The target was a DUF2017 domain-containing protein from Leucobacter, possibly just one domain of it.

Target sequence: MNLTTERLLQLRADARLERETILEYRVRGGQDPAIAFEEVPELDDFVVAALRDELLEDRGQLAEYGLARLAARSSSDDAAIHQGNADRVEFELLREIADTVPELAVAVWRAAGKLTID

Starting nanobody, numbered sequentially along the chain: QVQLQESGGGLVQPGGSLRLSCAASGSDFRYYRFGWYRQAPGKQRELVAAIRASGRTTYADSVKGRFTISRDNAKNTVYLQMNSLKPEDTAVYYCTARRLLSEDRYWGQGTQVTVSS

Predicted complex (target, then binder):
């Protein structure tokens, strides 16, 4: 992964903005701020998701991955195959993120725990 | 929960320009990441351009320098300005929206772009 300090800072800023926008939406919608902070995922979870997307883009796999996730949610007999394929791709990316940015290991483990291969 | 409607496709000569629009309705536009994908007959759907909530953009190498993605949060609209069009840009162009930590993917119906002399 070609991850410079500047790139990581940019990705973290993007993730923070996206997380803050969700928190703002919930609070303006009437949710107690304390509940919103508890329920919305932590910043590092957004950073891991942003890094996954960047790796997929770098490798030209973002379209294929997105289509696999869509197919996995279908009623098709092939849904489980598509989920397995997407989960395997994601697991490899998560492992690389943890190796490259060790301070994200806890968030990586949370993301990996949602996959069917863990 | 998010509905996307593309417009602006059509027939254009090589070297011409075209601007695609994607009107988004439903949930709060500001926190979505948007993209344009394209699919030519017999080919896999490929990413053309993406834009994050921050405005940061990414382009496929084949369109870099010729295409520009942008978003107008006030109009809930994403644009793809396509300049210096080539026959190989011929495809159905799809607008997509997603957000981090969601499995939801939203796609428009597609708009045909045909570049032909």
């Amino acid at each position: 992964m070609n991850l410079t300090t500047e790139r990581l800072l940019q990705l973290r800023a993007d993730a923070r903005l996206e997380r803050e926008t969700i928190l703002e939406y919930r609070v303006r919608g009437g949710q107690d701020p304390a509940i919103a902070f508890e329920e919305v995922p932590e910043l590092d979870d957004f950073v891991v998701a942003a890094l996954r997307d960047e790796l997929l883009e770098d490798r030209g796999q973002l379209a294929e991955y997105g289509l696999a996730r869509l197919a996995a949610r279908s009623s098709s007999d092939d849904a489980a195959i598509h989920q397995g394929n997407a989960d395997r791709v994601e697991f490899e990316l998560l492992r690389e993120i943890a190796d490259t940015v060790p301070e994200l290991a806890v968030a990586v483990w949370r993301a990996a725990g949602k996959l069917t291969i863990d | 929960q998010v509905q996307l409607q593309e417009s602006g496709g059509g027939l254009v000569q090589p070297g011409g320009s075209l601007r695609l629009s994607c009107a988004a309705s439903g949930s709060d536009f500001r926190y979505y990441r948007f993209g344009w994908y394209r699919q030519a007959p017999g080919k896999q759907r490929e990413l053309v351009a993406a834009i994050r909530a921050s405005g940061r953009t990414t382009y496929a190498d084949s369109v870099k320098g010729r295409f520009t993605i942008s978003r107008d949060n006030a109009k809930n609209t994403v644009y793809l300005q396509m300049n210096s069009l080539k026959p190989e840009d011929t495809a159905v162009y799809y607008c997509t929206a997603r957000r981090l930590l969601s499995e939801d993917r939203y796609w428009g119906q597609g708009t045909q772009v045909t570049v032909s002399s």

Every structure here was modelled, and every binding outcome is a prediction from those models rather than a measurement.

## Variant 1: Y31M and E103A

Edited by Y31M and E103A, the starting binder was predicted to bind far less strongly. Its Y31, in CDR1, had rested against the target's T21, I22 and Y25, while E103, in CDR3, only grazed the target's R73. The variant could not be placed reliably, so neither swap could be singled out. We kept the starting design.

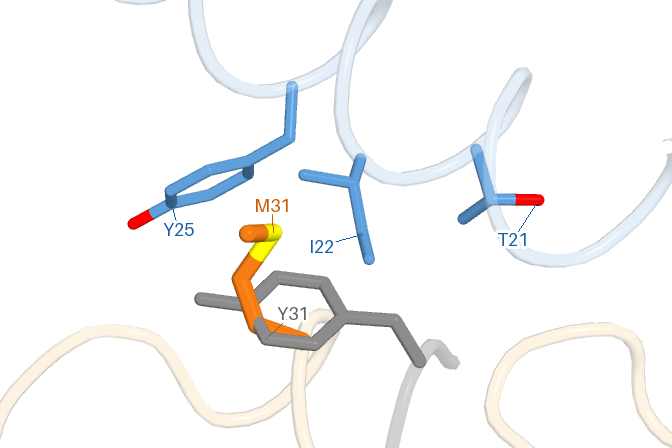
Y31M near the target's T21, I22 and Y25, with the old side chain gray, the new one orange and target residues blue. Each close-up shows one of several predicted models, with close polar atoms joined by dashes; the text goes by what most predictions agree on, which may be fewer bonds.

## Variant 2: Y31T and R33G

Our calculations indicated that Y31T with R33G strongly disfavored complex formation. Besides replacing the tyrosine ring, this pair removed the CDR1 arginine that formed salt bridges with the target's E18 and D53. Glycine offers those acids no charge, a plausible cost, but the position of the binder was uncertain and the swaps could not be separated. Both were dropped.

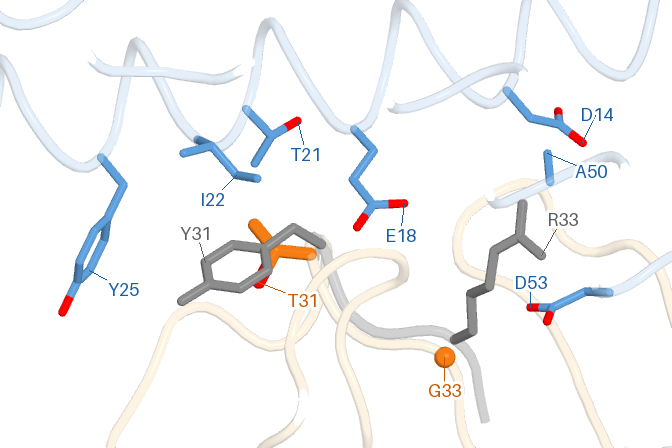
Y31T and R33G, with target residues including E18, T21, Y25 and D53.

## Variant 3: R33I and T58V

The predicted effect of R33I and T58V on affinity was severely detrimental. Again no trustworthy complex emerged. The binder's T58, in CDR2, had only brushed the target's E57, whereas isoleucine at 33 could not replace arginine's salt bridges. That made the lost charge the likelier cause, though R33 was never changed alone. The starting design stayed.

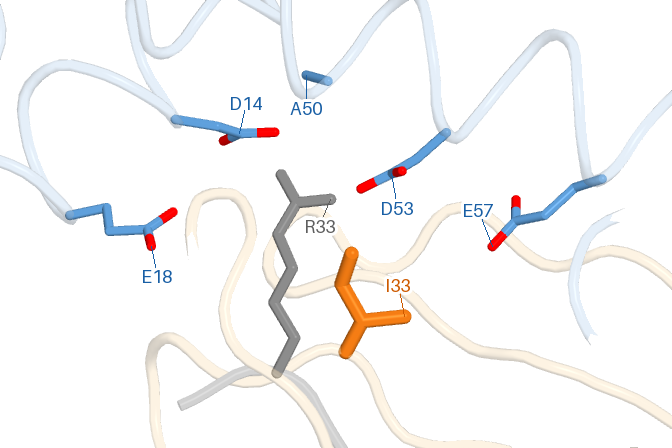
R33I beside the target's D14, E18, D53 and E57.

## Variant 4: D28L and R105S

Once D28L and R105S were adopted, the binder was expected to bind more tightly. In CDR1, leucine kept the aspartate's contact with the target's Y25 but gave up its salt bridge to the target's R28. In CDR3, R105 had sat near the target's like-charged R52, while serine just skimmed the target's L70. A greasier partner for Y25, less repulsion, or both might have helped. This became the best design so far, and both swaps were carried forward.

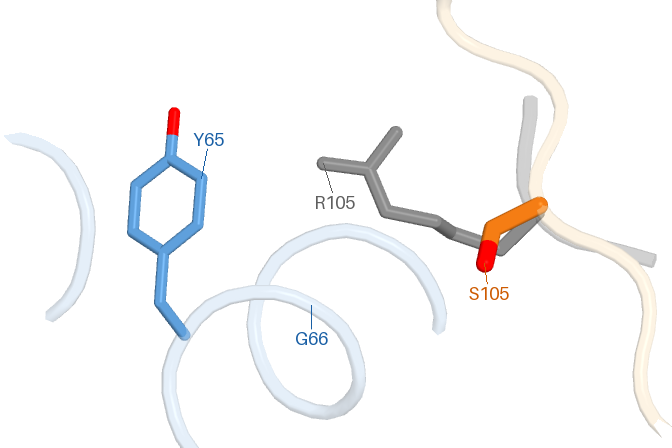
R105S near the target's Y65 and G66.

## Variant 5: A53G

With A53G, the best design so far was predicted to bind about as strongly as before. This CDR2 alanine lightly touched the target's L17 and E18, and glycine retained only the glancing contact with L17. The methyl group apparently contributed little, and alanine stayed.

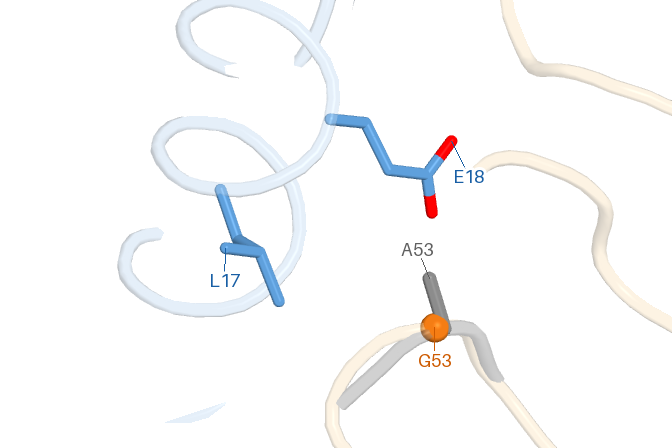
A53G next to the target's L17 and E18.

## Variant 6: R56Q

Our calculations indicated that R56Q heavily disfavored the complex. The binder's R56, in CDR2, had lain against the target's Q10 and formed salt bridges with its D14 and E54. Glutamine preserved the packing but not the ionic pairing, suggesting that this spot needed a positive charge and not merely a long polar side chain. We kept arginine.

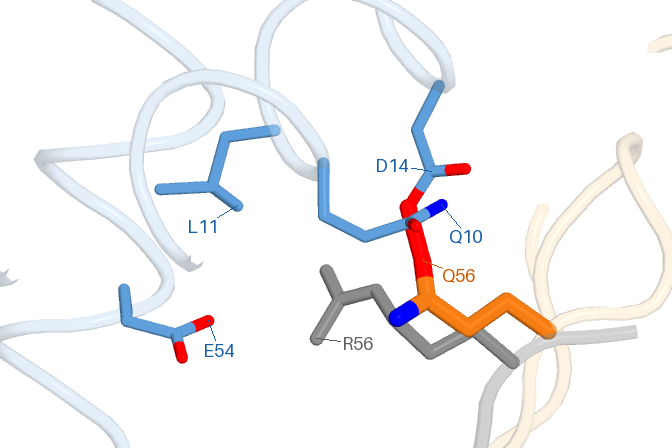
R56Q among the target's Q10, L11, D14 and E54.

## Variant 7: S54I

For S54I, the computed effect on affinity was detrimental. This CDR2 serine had hydrogen-bonded to the target's D14; isoleucine instead pressed against A13 and D14. The binder's R33 and R52 gained contacts with D14, but its R30 lost a salt bridge to the target's E24. A hydrocarbon was probably a poor substitute for a hydroxyl beside a carboxylate, and serine remained.

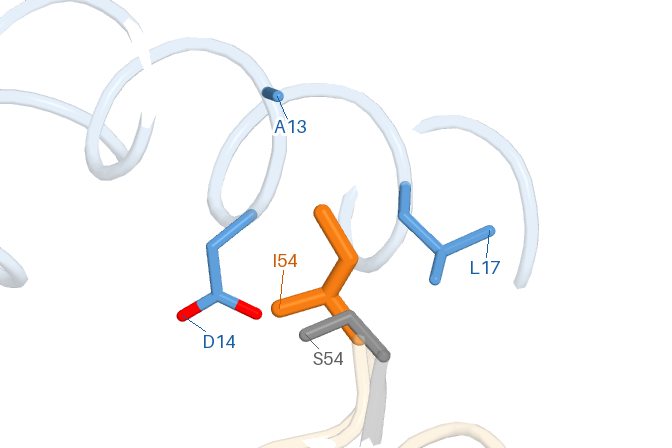
S54I beside the target's A13, D14 and L17.

## Variant 8: S54I and L100P

Once S54I was combined with L100P, the binder was predicted to bind far more loosely, with no dependable placement on the target. Its L100, in CDR3, had nestled against the target's E18, F46, A49 and A50. Because S54I alone had cost less, proline probably added damage, perhaps by removing leucine's packing or constraining the loop. Neither swap was kept.

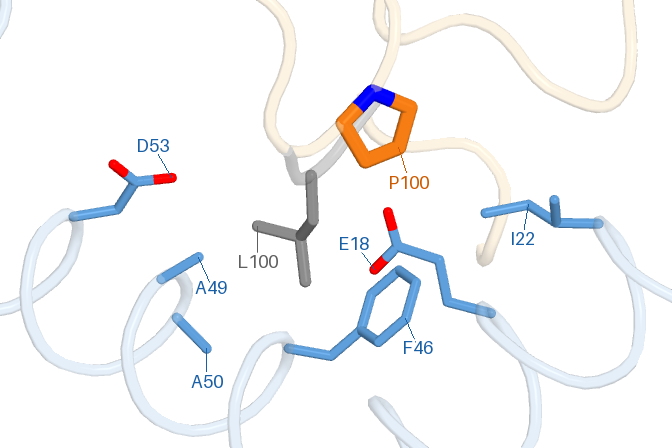
L100P facing target residues including E18, F46, A49 and A50.

## Variant 9: R52H

Edited by R52H, the binder was expected to bind less strongly. Its R52, in CDR2, had formed salt bridges with the target's E54 and E57. Histidine, shorter and mostly uncharged, made only faint contact with the target's D14. The binder's R33 picked up E57 and its L100 gained backbone hydrogen bonds, but these rearrangements apparently did not compensate. Arginine was retained.

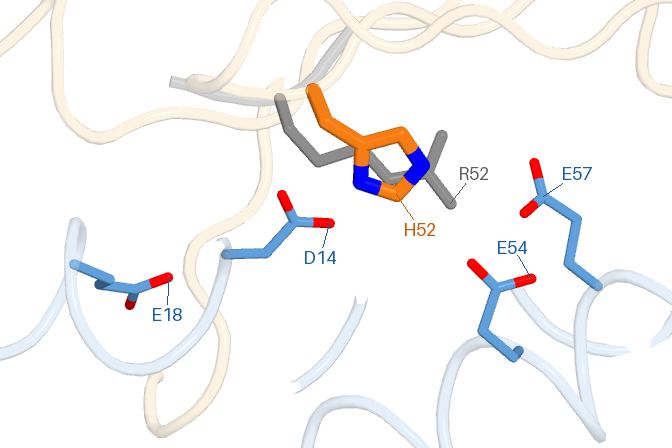
R52H near the target's D14, E18, E54 and E57.

## Variant 10: R56H

Our calculations indicated that R56H disfavored complex formation. Where the binder's arginine had engaged the target's Q10, D14 and E54, histidine held no lasting contact. As with glutamine, the missing charge was a likely cause, although the contacts did not explain why histidine cost less. We left R56 in place.

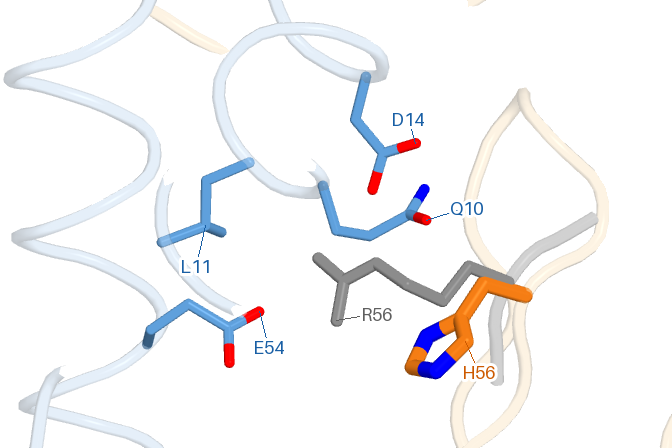
R56H with the target's Q10, L11, D14 and E54.

## Variant 11: Y31S

The predicted effect of Y31S on affinity was beneficial. In the best design so far, the binder's Y31 packed only against the target's T21. Serine maintained that contact, and the neighboring R30 now settled against T21 too. The ring seemed dispensable here, and removing it may have let CDR1 sit more comfortably. The earlier methionine and threonine had come with other swaps, on a different background, so they were no direct comparison. Y31S joined the best design so far.

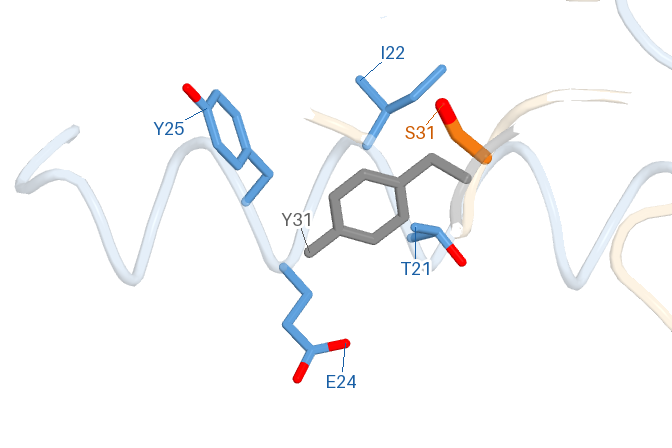
Y31S near the target's T21, I22, E24 and Y25.

## Variant 12: T58R and S105R

Once T58R and S105R were introduced, the binder was predicted to bind much as before. Its T58, by now hydrogen-bonded to the target's E57, gave way to an arginine that formed salt bridges with E54, E57 and D58 but approached the target's R7. Arginine at 105 packed on the target's G66 and again neared its R52, while the binder's R33 lost its pairing with the target's D53. Gains and losses may have cancelled. Neither swap went forward.

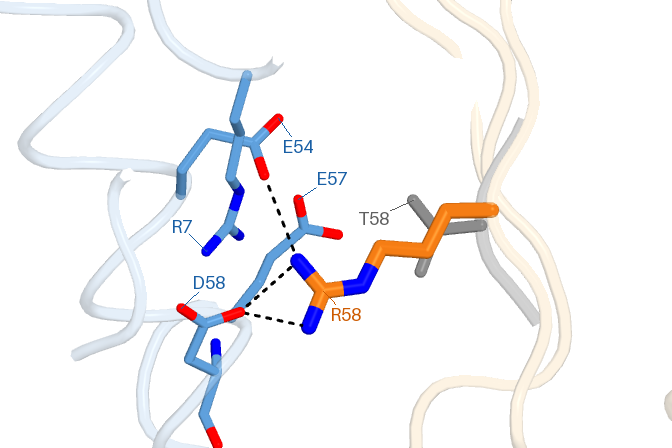
T58R among the target's R7, E54, E57 and D58.

## Variant 13: R30K

With R30K, the binder was expected to hold the target about as strongly. The CDR1 arginine had packed on the target's T21 and paired with E24, but also lay near the target's R28. Lysine only grazed T21 and E24. Perhaps the lost attraction balanced the lost repulsion, or neither mattered much. R30 stayed.

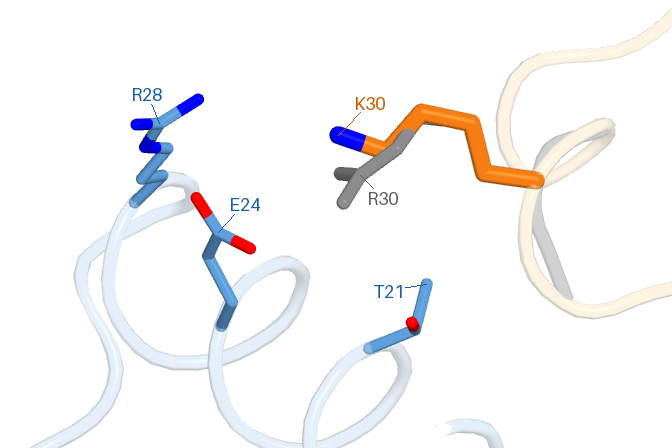
R30K near the target's T21, E24 and R28.

## Variant 14: E103G

Our calculations indicated that E103G favored complex formation. The CDR3 glutamate had made only marginal contact with the target's R69 and R73, and glycine lightly touched its R52, Y65, G66 and R69. The larger changes were nearby: the binder's L100 gained a backbone hydrogen bond to the target's R52, and its D104 packed on the target's L70, although both CDR3 leucines shed some packing. Glycine's small size and backbone freedom may have let the loop reseat. We carried this forward as the best design so far.

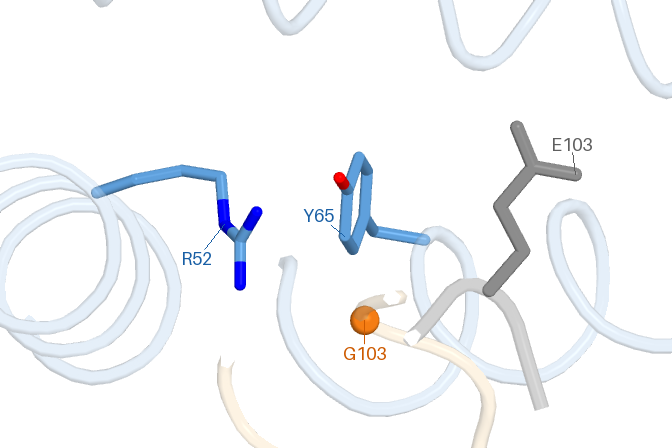
E103G near the target's R52 and Y65, with the old binder laid onto the new pose.

## Variant 15: R52E

For R52E, the modelled effect on affinity was detrimental. The reversal removed the binder's salt bridges to the target's E54 and E57 and put a negative charge against its D14. The binder's R33 also lost its hold on the target's E18. Together with the histidine result, this suggested that position 52 needed a long, positive side chain. The swap was discarded.

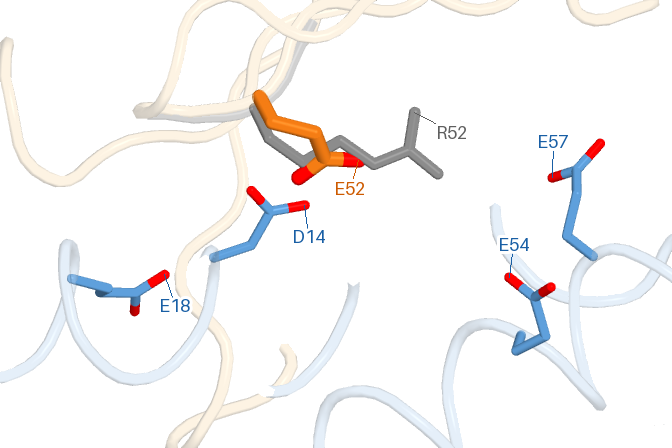
R52E amid the target's D14, E18, E54 and E57.

## Variant 16: R56D

Once R56D was in place, the binder was predicted to bind more loosely. Aspartate did find partners, a salt bridge to the target's R7 and a hydrogen bond to its Q10. But the pairings with D14 and E54 were gone, as was the bridge from the binder's R52 to the target's E57. Serving the acidic patch seemed to matter more than reaching R7, so arginine stayed.

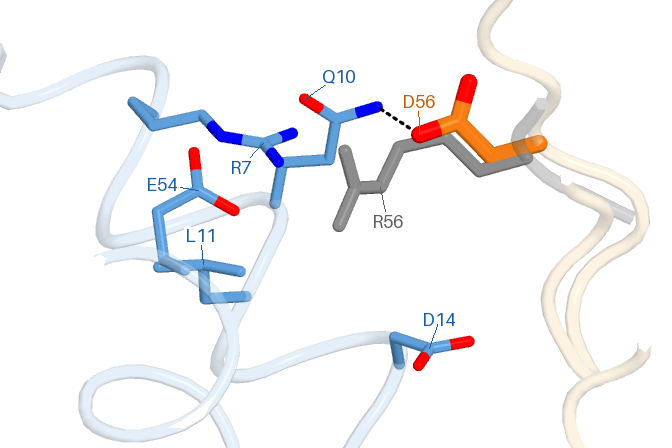
R56D with the target's R7, Q10, D14 and E54.

## Variant 17: G103R

Edited by G103R, the binder was expected to bind less strongly. Unlike the lightly touching glycine, arginine packed against the target's R69 and L115 and formed a salt bridge with E90. It also brought positive charge up to R69, and the binder's D104 lost its packing on the target's L70. Bulk and repulsion may have undone the fit that glycine allowed. We kept glycine.

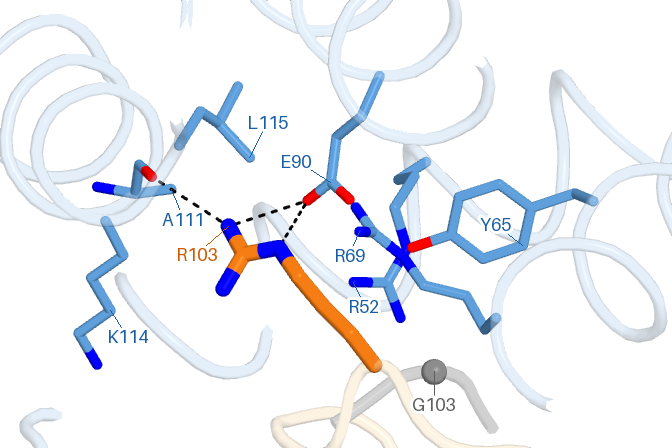
G103R among target residues including R69, E90 and L115.

## Variant 18: L101G

Our calculations indicated that L101G disfavored the complex. This CDR3 leucine had covered the target's P41 and F46, whereas glycine made no persistent contact. The binder's R33 also lost its salt bridge to the target's D53. Leaving that nonpolar surface uncovered was the likely cost, and leucine remained.

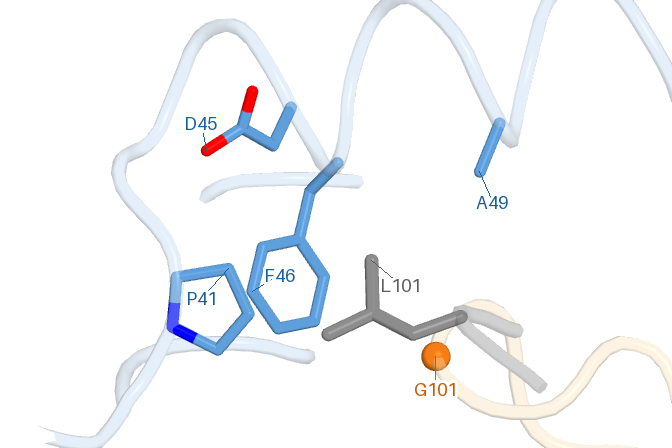
L101G beside the target's P41, D45, F46 and A49.

## Variant 19: R99G and Y106F

The predicted effect of R99G and Y106F on affinity was severely detrimental. In CDR3, R99 had been near the target's like-charged R73, while Y106 packed on the target's L70 and hydrogen-bonded to R73. Neither replacement kept a stable contact. Losing the tyrosine hydroxyl may have hurt, or glycine may have loosened the loop; this pair could not tell us which. Both swaps were dropped.

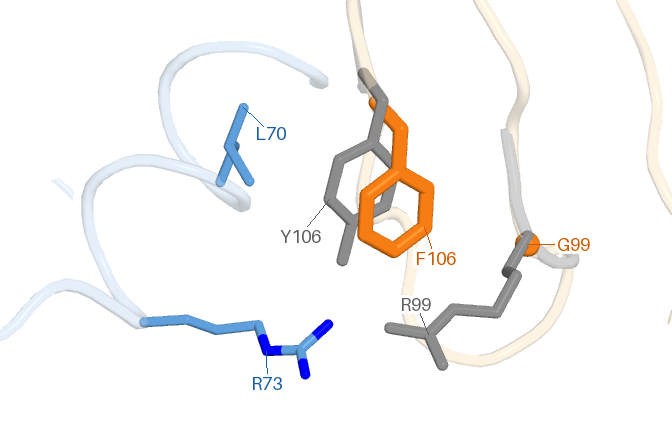
R99G and Y106F near the target's L70 and R73.

## The resulting design

The best design overall was variant 14, carrying D28L, Y31S, E103G and R105S. It was predicted to bind far better than the start, with a confidently modelled interface.

Final sequence: QVQLQESGGGLVQPGGSLRLSCAASGSLFRSYRFGWYRQAPGKQRELVAAIRASGRTTYADSVKGRFTISRDNAKNTVYLQMNSLKPEDTAVYYCTARRLLSGDSYWGQGTQVTVSS

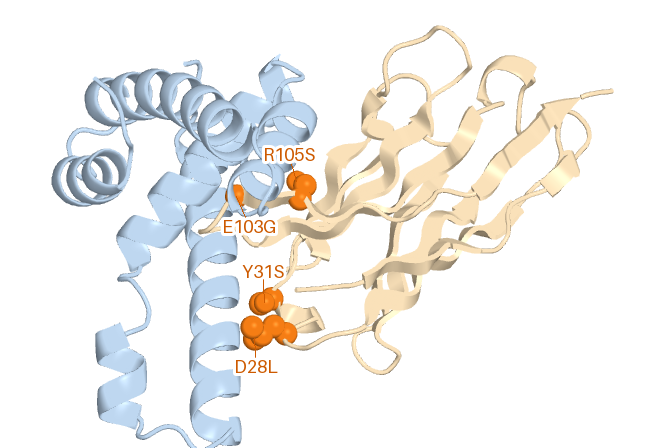
The whole final complex, with the target pale blue, the binder pale orange and side chains that differ from the start as orange spheres.

## What this target wanted

Above all, the predictions favored long, positive side chains facing the target's acidic helical surface. The binder's R56 paired with the target's D14 and E54, and the binder's R52 with E54 and E57; every replacement at either position lowered predicted binding. The binder's R33, paired with the target's E18 and D53, appeared to belong with them, though it was only changed alongside other swaps. Beside the target's D14, the small hydrogen-bonding serine at binder position 54 was preferred to isoleucine.

The predictions also favored hydrophobic cover for the target's P41, F46, A49 and A50, supplied by the binder's L100 and L101, with the cleaner evidence for L101. The binder's D104 and Y106 combined packing on the target's L70 with polar bonds to its R73, but neither was tested alone.

Elsewhere, small residues were favored: serine at binder position 31, against the target's T21, and glycine at 103, near the target's R52 and R69. Leucine at 28 and serine at 105 were supported only as a pair, while positions 30 and 53 tolerated conservative swaps.

The changes to avoid, by these predictions, were removing positive charge from the acidic patch, shrinking or kinking the leucine pair in CDR3, and pushing a bulky positive side chain toward the target's R69. A new salt bridge alone was no guarantee of better predicted binding.